# Nanobody mutations against a LysR family transcriptional regulator

The target is a LysR family transcriptional regulator from Pseudomonadota.

Target sequence: MLDLRRLRYFVALADELHFGRAAQRLHVAQPPLTRQIGLLEAELEFPLFQRTSRTVQLTTAGRRFLPFARAIVDDCVRAEDYARKLARGTAGS

Starting nanobody, numbered sequentially along the chain: QVQLQESGGGLVQPGGSLRLSCAASGSFARASKMGWYRQPPGKQREWVATIWSGGYIQYADSVKGRFAISRDNAKNTVYLQMNDLKPEDTAVYYCNAMKKNLESWGQGTQVTVSS

Backbone model:
Amino acid sequence: MLDLRRLRYFVALADELHFGRAAQRLHVAQPPLTRQIGLLEAELEFPLFQRTSRTVQLTTAGRRFLPFARAIVDDCVRAEDYARKLARGTAGS
Amino acid sequence: QVQLQESGGGLVQPGGSLRLSCAASGSFARASKMGWYRQPPGKQREWVATIWSGGYIQYADSVKGRFAISRDNAKNTVYLQMNDLKPEDTAVYYCNAMKKNLESWGQGTQVTVSS
């Protein structure tokens, strides 16, 4: 089953197209970010990003996978928000 | 225990060729993502090429057109054919393999390009 942390890292890097900015946004160091992206690519068995000397770019497969990753991350956030509302409503009663 | 073993390094003249091999064993047999990195003298390790089990291949700009990565899944071995070698290709070459939750590095093999 896909790892939610790796999907969050993928989405952040896809938004920033810059490892340094993505790492800063996620509050992690660059080496762990790079490693988790590599492990996600190994799990999916295809590259998500092109490896060039100066730029970060999505591959075609990365661009096609991105909407699924976003949907999963967004659904997790919505589920967590809903669960907190249930807990507050229950606790407030 | 060593799970990635490089071989094929050596001394070669500019314009020459070498073929590196990386044999994977244990939990890295049939790793989905394998590749080559190199560390030139006095420099940081840099990425060279990657191959996925599904056949996707990527190269660093500095080696495109000169190097070719391939794999033999029956032998669990990845190869790097290096043609038109230049002095700037001198480095220790490391094999890397990744699976879902695992990463391993080989010990490295020296490539020296010198007249």
């Amino acid at each position: 089953m896909l790892d939610l942390r790796r999907l969050r890292y993928f989405v952040a890097l896809a938004d920033e197209l810059h490892f340094g900015r993505a790492a800063q946004r996620l509050h992690v160091a660059q080496p762990p970010l790079t490693r988790q992206i590599g492990l996600l690519e190994a799990e999916l068995e295809f590259p998500l990003f092109q490896r060039t000397s100066r730029t970060v770019q999505l591959t075609t497969a990365g661009r096609r996978f991105l909407p699924f990753a976003r949907a999963i991350v967004d659904d997790c956030v919505r589920a967590e928000d809903y669960a907190r509302k249930l807990a507050r409503g229950t606790a407030g009663s | 225990q060593v799970q990635l073993q490089e071989s094929g390094g050596g001394l070669v003249q500019p314009g020459g060729s070498l073929r590196l091999s990386c044999a994977a064993s244990g939990s890295f047999a049939r790793a989905s993502k394998m590749g080559w990195y190199r560390q030139p003298p006095g420099k940081q390790r840099e990425w060279v090429a990657t191959i996925w089990s599904g056949g996707y291949i990527q190269y660093a700009d500095s080696v495109k057109g000169r190097f070719a990565i391939s794999r033999d899944n029956a032998k669990n071995t990845v190869y790097l054919q290096m043609n038109d070698l230049k002095p700037e290709d001198t480095a220790v070459y490391y094999c890397n393999a990744m699976k879902k939750n695992l990463e391993s590095w080989g010990q490295g093999t020296q490539v020296t390009v010198s007249s």

Nothing here has been measured: the structures and all effects on binding are model predictions.

## p.Ser32Asn

With p.Ser32Asn in CDR1, predicted binding is unchanged from the starting design, our initial reference. Serine hydrogen-bonds to the backbone of target Ala42 and lies against Glu45. Asparagine rests on both and bonds to Glu45 instead, apparently an even trade. Serine stays.

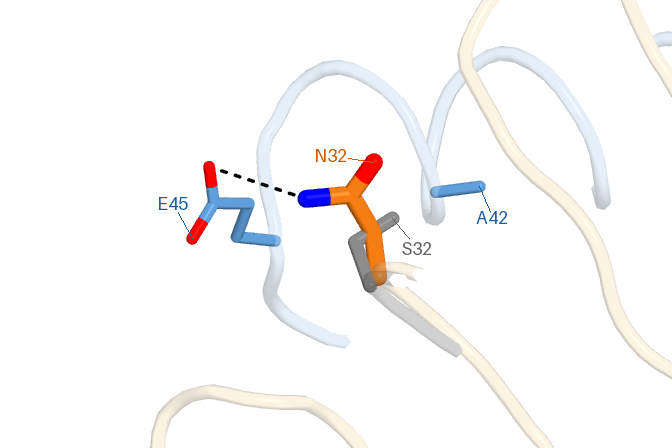
p.Ser32Asn beside Ala42 and Glu45, with the old side chain gray, the new one orange and target residues blue. Throughout, dashed lines are the polar contacts of just the one model drawn; the text follows the consensus of the predictions, so the two can differ.

## p.Tyr56Phe

The CDR2 mutation p.Tyr56Phe leaves predicted affinity about where it was. Either ring sits against the target's Phe46 and Pro47, so the hydroxyl seems dispensable. Binder Ser53 loses its hydrogen bond to target Glu45 at no evident cost. The reference keeps tyrosine.

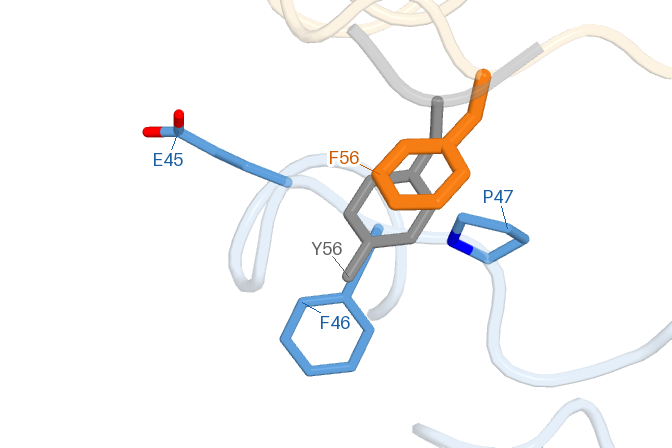
p.Tyr56Phe with target Glu45, Phe46 and Pro47.

## p.Gly54Lys

For p.Gly54Lys, also in CDR2, predicted binding is improved. Glycine has no steady partner, whereas lysine lies along Glu45 in a target loop and forms a salt bridge with it. That pairing probably outweighs the loss of binder Ser53's hydrogen bond to the same glutamate. Binder Lys33 also gains a hydrogen bond to the backbone of target Gly38. This mutant becomes the reference.

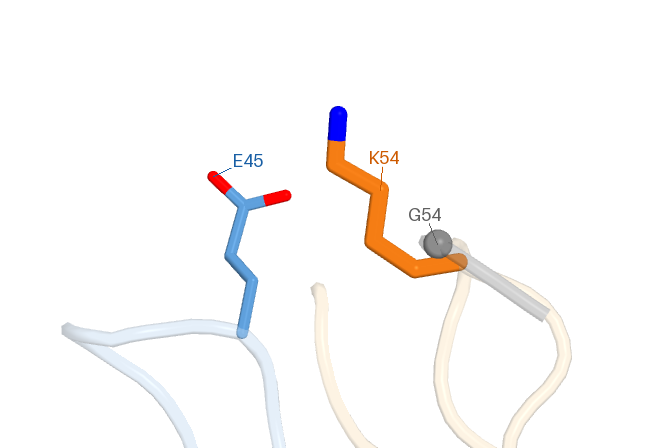
p.Gly54Lys with target Glu45.

## p.Lys33Arg + p.Ser53Ala

Together, p.Lys33Arg + p.Ser53Ala make no appreciable difference to predicted binding. In CDR1, arginine keeps lysine's contact with target Ala42, but loses the Glu41 salt bridge and the Gly38 hydrogen bond, and comes near the like-charged Arg51. In CDR2, alanine gives up only a glancing contact with target Glu45. The contacts do not explain why these losses are tolerated. Neither mutation is kept.

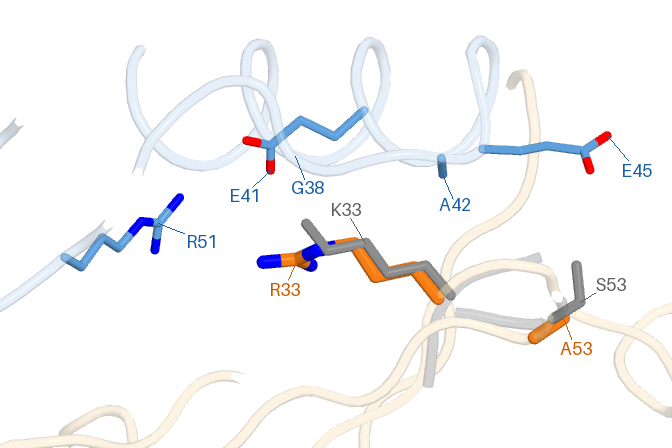
p.Lys33Arg + p.Ser53Ala with target Gly38, Glu41, Ala42, Glu45 and Arg51.

## p.Asn101Gly + p.Glu103Asp

The CDR3 pair p.Asn101Gly + p.Glu103Asp is predicted to impair binding. Glycine cannot reproduce asparagine's hydrogen bond to target Arg6, while aspartate preserves the salt bridge to Arg35 and adds contact with Leu39. Binder Gln58 also slips off target Pro47. The missing Arg6 bond is a plausible cause, though the two mutations cannot be separated. The reference stands.

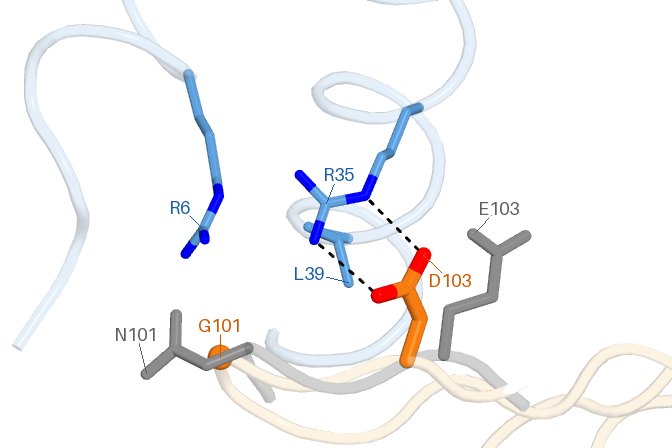
p.Asn101Gly + p.Glu103Asp with target Arg6, Arg35 and Leu39.

## p.Lys100Tyr

Predicted affinity falls with p.Lys100Tyr in CDR3. Lysine lies against target Glu43 and pairs with its charge; tyrosine only grazes Met1, Arg6 and Glu43. Binder Lys33 also ends up near the positive Arg51 of the target. A bulky ring that finds no surface to settle on may be the problem, and lysine stays.

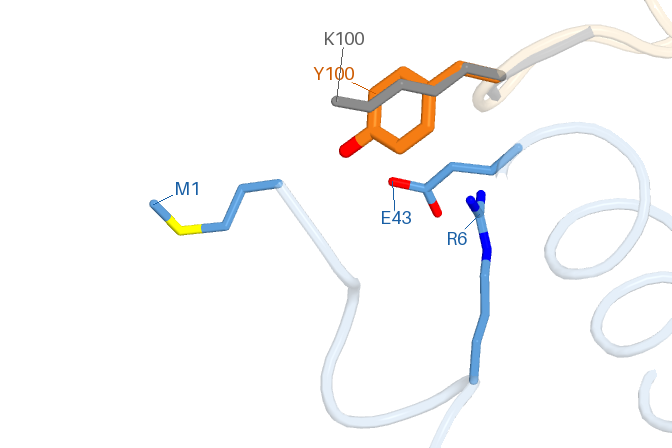
p.Lys100Tyr with target Met1, Arg6 and Glu43.

## p.Lys33Asn

The p.Lys33Asn mutant is less likely to bind, by the model. Lysine reaches Gly38, Glu41 and Ala42 on a target helix, while the short, neutral asparagine merely brushes Gly38 and Ala42. Added contact between binder Ser32 and target Ala42 does not compensate. Since the earlier arginine mutant tolerated losing the salt bridge, length may matter here as well as charge. Lysine is retained.

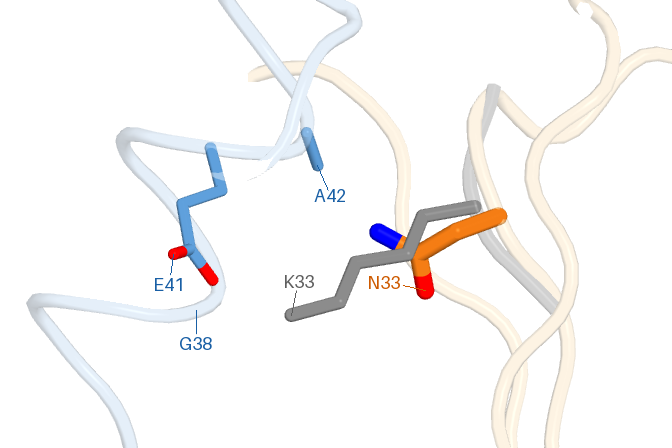
p.Lys33Asn with target Gly38, Glu41 and Ala42.

## p.Ser32Pro

A predicted gain follows p.Ser32Pro. Proline stays against target Glu45 but gives up serine's hydrogen bond to the Ala42 backbone. Elsewhere, binder Met98 gains contact with target Arg35, and binder Lys33 loses its bond to target Gly38. These exchanges offer no clear explanation; proline may instead hold CDR1 in a favorable shape by restricting its backbone. This is the new reference.

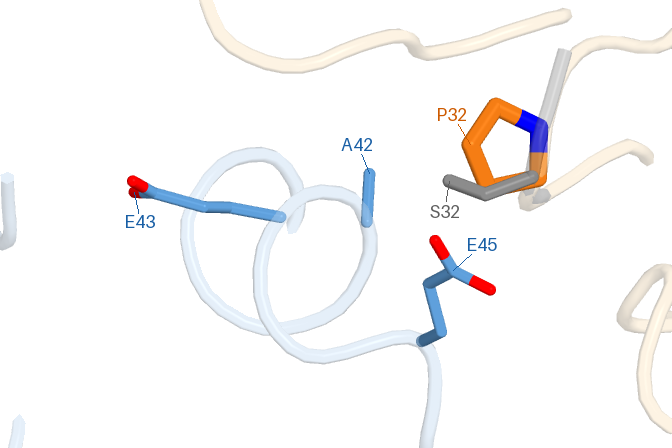
p.Ser32Pro with target Ala42, Glu43 and Glu45.

## p.Asn101Asp

Predicted binding holds steady with p.Asn101Asp. The hydrogen bond to target Arg6 becomes a salt bridge, from a side chain of almost the same shape. A polar partner for the arginine seems sufficient, perhaps because burying extra charge costs as much as it returns. Asparagine remains.

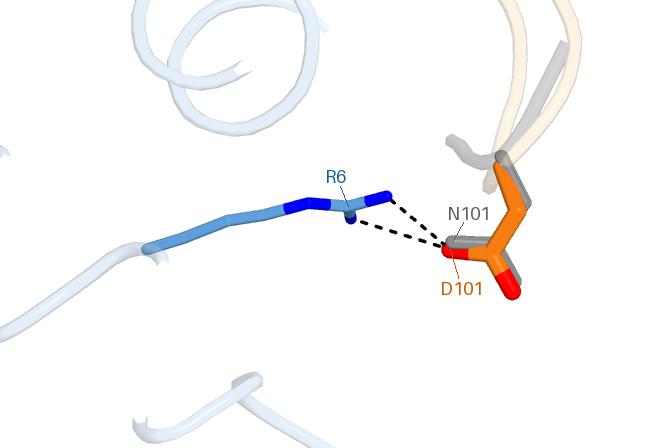
p.Asn101Asp with target Arg6.

## p.Lys33Arg + p.Asn101Met

Combining p.Lys33Arg + p.Asn101Met brings a large predicted loss. Arginine preserves the contacts with target Glu41 and Ala42 but again approaches Arg51. Methionine drops the hydrogen bond to target Arg6 and hardly reaches it. Arg33 was tolerated in an earlier background, so suspicion falls on Met101, although neither mutation is tested alone. Both are discarded.

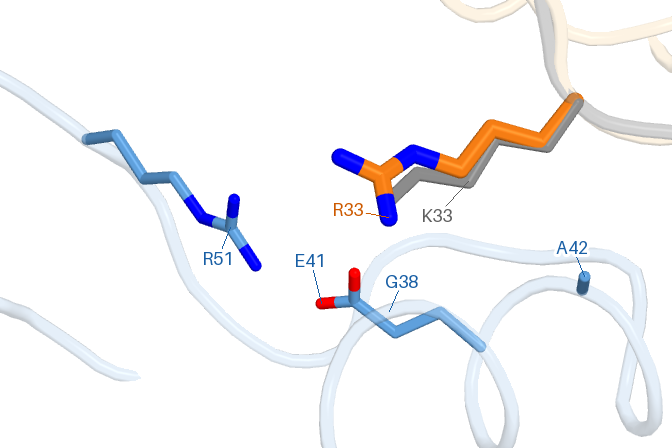
The p.Lys33Arg mutation with target Gly38, Glu41, Ala42 and Arg51.

## p.Leu102Gln

The CDR3 mutation p.Leu102Gln is neutral for predicted binding. Leucine and glutamine each only skim target Leu39, so this position probably contributes little to the interface. The reference is unaltered.

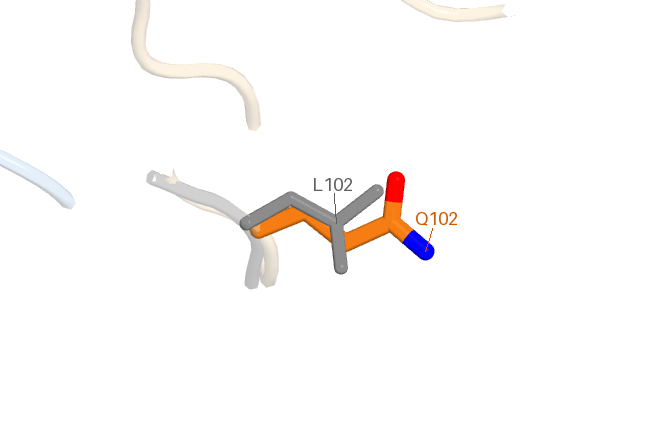
p.Leu102Gln, with no target residue close enough to be drawn.

## p.Trp52Phe + p.Lys100Gly

Predicted affinity rises with p.Trp52Phe + p.Lys100Gly. In CDR2, phenylalanine covers the same target patch as tryptophan: Glu41, Glu45, Phe46 and Pro47. In CDR3, glycine gives up lysine's contact with target Glu43 and its backbone hydrogen bond to Arg6, leaving light contact with Arg6 and Leu39.

The contacts do not account for the gain. The smaller ring may fit better, or glycine may let CDR3 turn more easily, but neither can be credited alone. Both enter the reference.

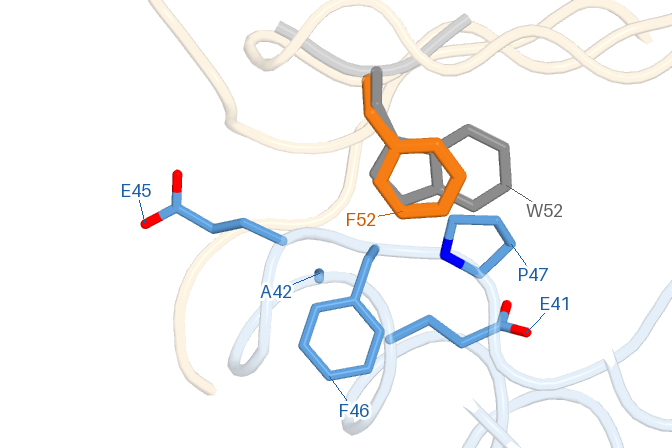
The p.Trp52Phe mutation with target Glu41, Ala42, Glu45, Phe46 and Pro47.

## p.Tyr56Arg + p.Met98Tyr

With p.Tyr56Arg + p.Met98Tyr, predicted binding is reduced. Arginine holds on to target Pro47 but loses Phe46, which both aromatic rings at this position reached. In CDR3, tyrosine meets the same target residues as methionine: Arg35, Gly38 and Leu39. Binder Pro32 also leaves target Glu45. Either lost aromatic packing or added bulk against the helix could be responsible, and neither mutation is adopted.

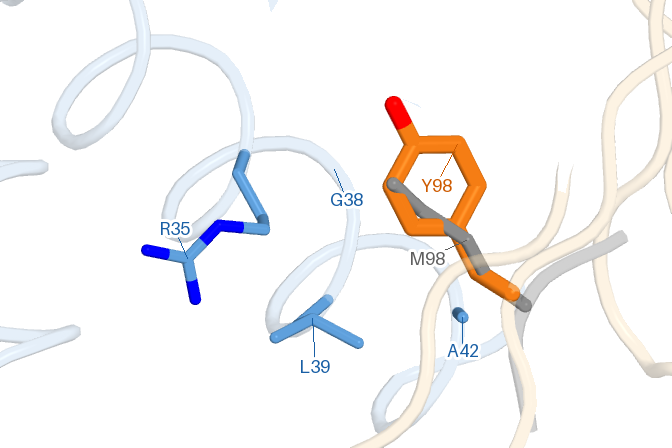
The p.Met98Tyr mutation with target Arg35, Gly38, Leu39 and Ala42.

## p.Met98Trp

On its own, p.Met98Trp makes predicted affinity fall sharply. Tryptophan still touches target Arg35, Gly38 and Leu39, so no missing partner explains it. Gly38 leaves a shallow spot on the helix that flexible methionine may follow better than a broad, rigid ring. The reference keeps methionine.

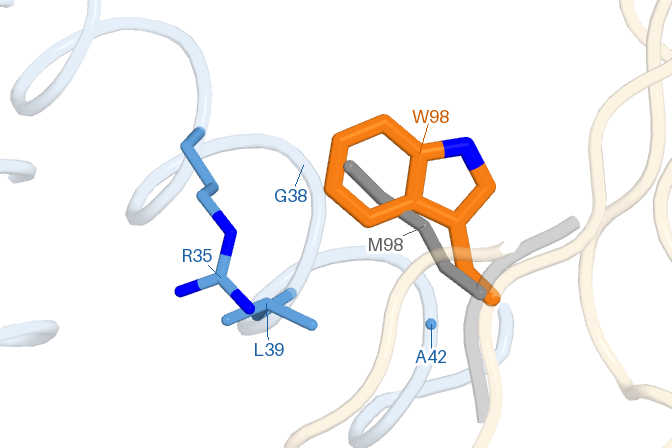
p.Met98Trp with target Arg35, Gly38, Leu39 and Ala42.

## p.Phe52Leu

The model rates p.Phe52Leu as less likely to bind. Leucine retains target Phe46 and Pro47 but no longer reaches Glu41 or Glu45. Binder Lys54 loses its salt bridge to that Glu45, although binder Ser53 regains a hydrogen bond there. A flat ring seems to suit the patch better, and phenylalanine stays.

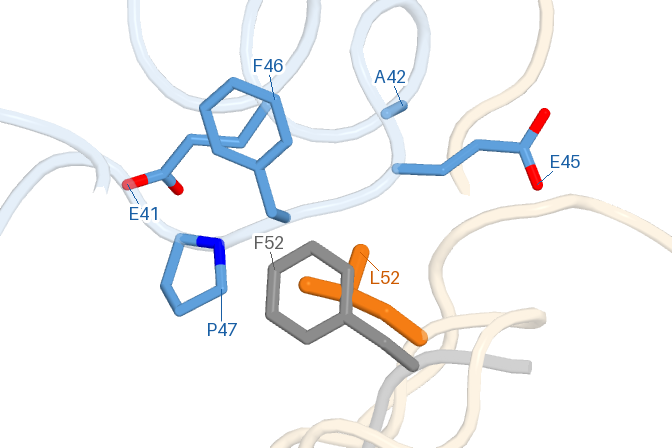
p.Phe52Leu with target Glu41, Ala42, Glu45, Phe46 and Pro47.

## p.Phe52Val

Next, p.Phe52Val gives a predicted loss. Valine contacts target Glu45, Phe46 and Pro47 but misses Glu41. Binder Lys54 disengages from target Glu45, and framework Asp61 loses its backbone bond to target Ser53. New contacts from binder Trp47, Ser53 and Asn101, to target Arg51, Glu45 and Arg35 respectively, suggest that the interface shifts without making up for the ring. The reference stands.

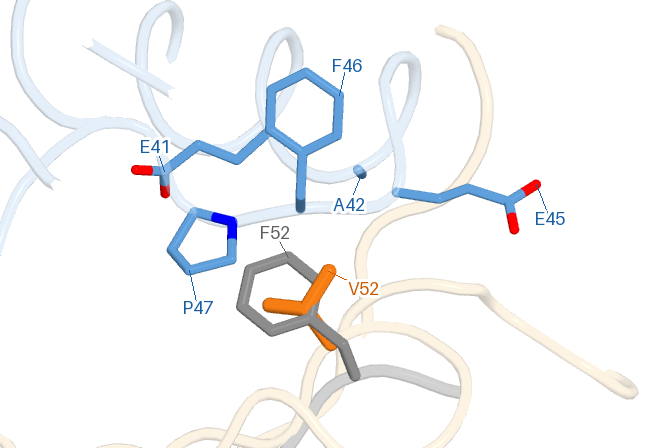
p.Phe52Val with target Glu41, Ala42, Glu45, Phe46 and Pro47.

## p.Pro32Ile

Predicted binding is greatly reduced by p.Pro32Ile. Both residues rest on target Ala42 and Glu45, but the surroundings change: binder Met98 leaves target Arg35, while binder Lys33 and Trp47 approach target Arg51, the lysine bringing like charges together. Serine and asparagine were workable here, so branched bulk may add to the cost of losing proline's constraint. Proline is kept.

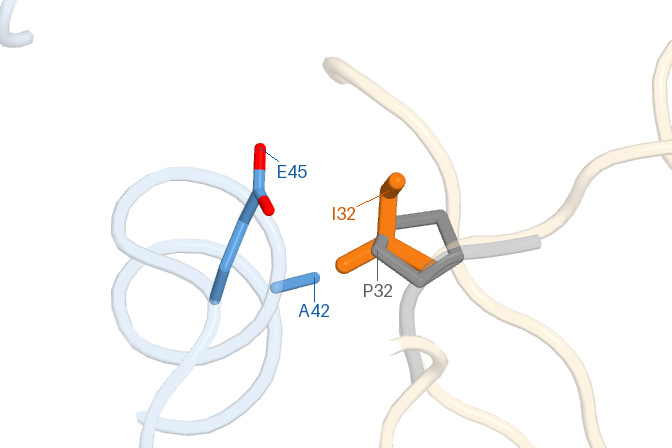
p.Pro32Ile with target Ala42 and Glu45.

## p.Phe52Met

The mutation p.Phe52Met is predicted to impair binding. Methionine reaches all of phenylalanine's partners on the target. Binder Ser53 regains its bond to target Glu45, while binder Lys33 nears the like charge of target Arg51. Taken with leucine and valine, this suggests that the patch prefers a rigid aromatic face to a merely hydrophobic side chain. Phenylalanine remains.

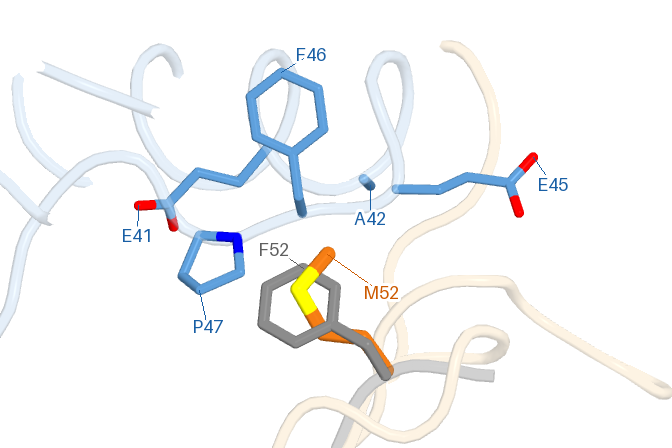
p.Phe52Met with target Glu41, Ala42, Glu45, Phe46 and Pro47.

## p.Phe52Met + p.Met98Ile

For p.Phe52Met + p.Met98Ile, the predicted loss is large. The model cannot place this mutant reliably, so its contacts cannot be read. Met52 alone was less damaging, which suggests that branched isoleucine adds a penalty where methionine lay against target Arg35, Gly38 and Leu39. Neither mutation is kept.

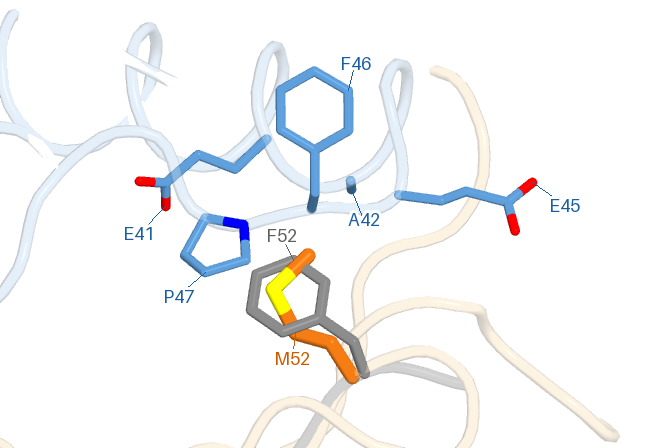
The p.Phe52Met mutation with target Glu41, Ala42, Glu45, Phe46 and Pro47.

## The final design

The best design carries p.Ser32Pro + p.Trp52Phe + p.Gly54Lys + p.Lys100Gly. Its predicted binding is much improved over the start, and its interface is modelled with confidence.

Final sequence: QVQLQESGGGLVQPGGSLRLSCAASGSFARAPKMGWYRQPPGKQREWVATIFSKGYIQYADSVKGRFAISRDNAKNTVYLQMNDLKPEDTAVYYCNAMKGNLESWGQGTQVTVSS

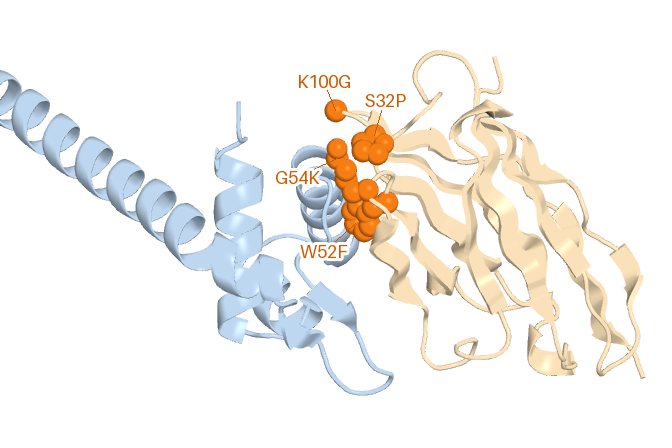
The final complex, with the target pale blue, the binder pale orange and side chains that differ from the start as orange spheres.

## What this target wants

Around the target's Glu45, Phe46 and Pro47 loop, the predictions favor aromatic rings at binder positions 52 and 56, with Lys54 pairing with Glu45. Binder Gln58 and Asp61 extend this surface through hydrogen bonds to target Phe49 and Ser53, though neither was varied.

Along the target helix, they favor proline at binder position 32, a long positive side chain at 33 near Glu41, and flexible methionine at 98 over Arg35, Gly38 and Leu39. Target Arg6 appears to want asparagine or aspartate at binder position 101. Glycine at 100 is favored in combination with Phe52, and position 102 seems permissive.

The predictions argue against aliphatic side chains at binder position 52, isoleucine at 32, asparagine at 33, tyrosine at 100, and large rings or possibly branching at 98. Keeping the same neighbors is not enough, since several mutants do so and still lose predicted affinity.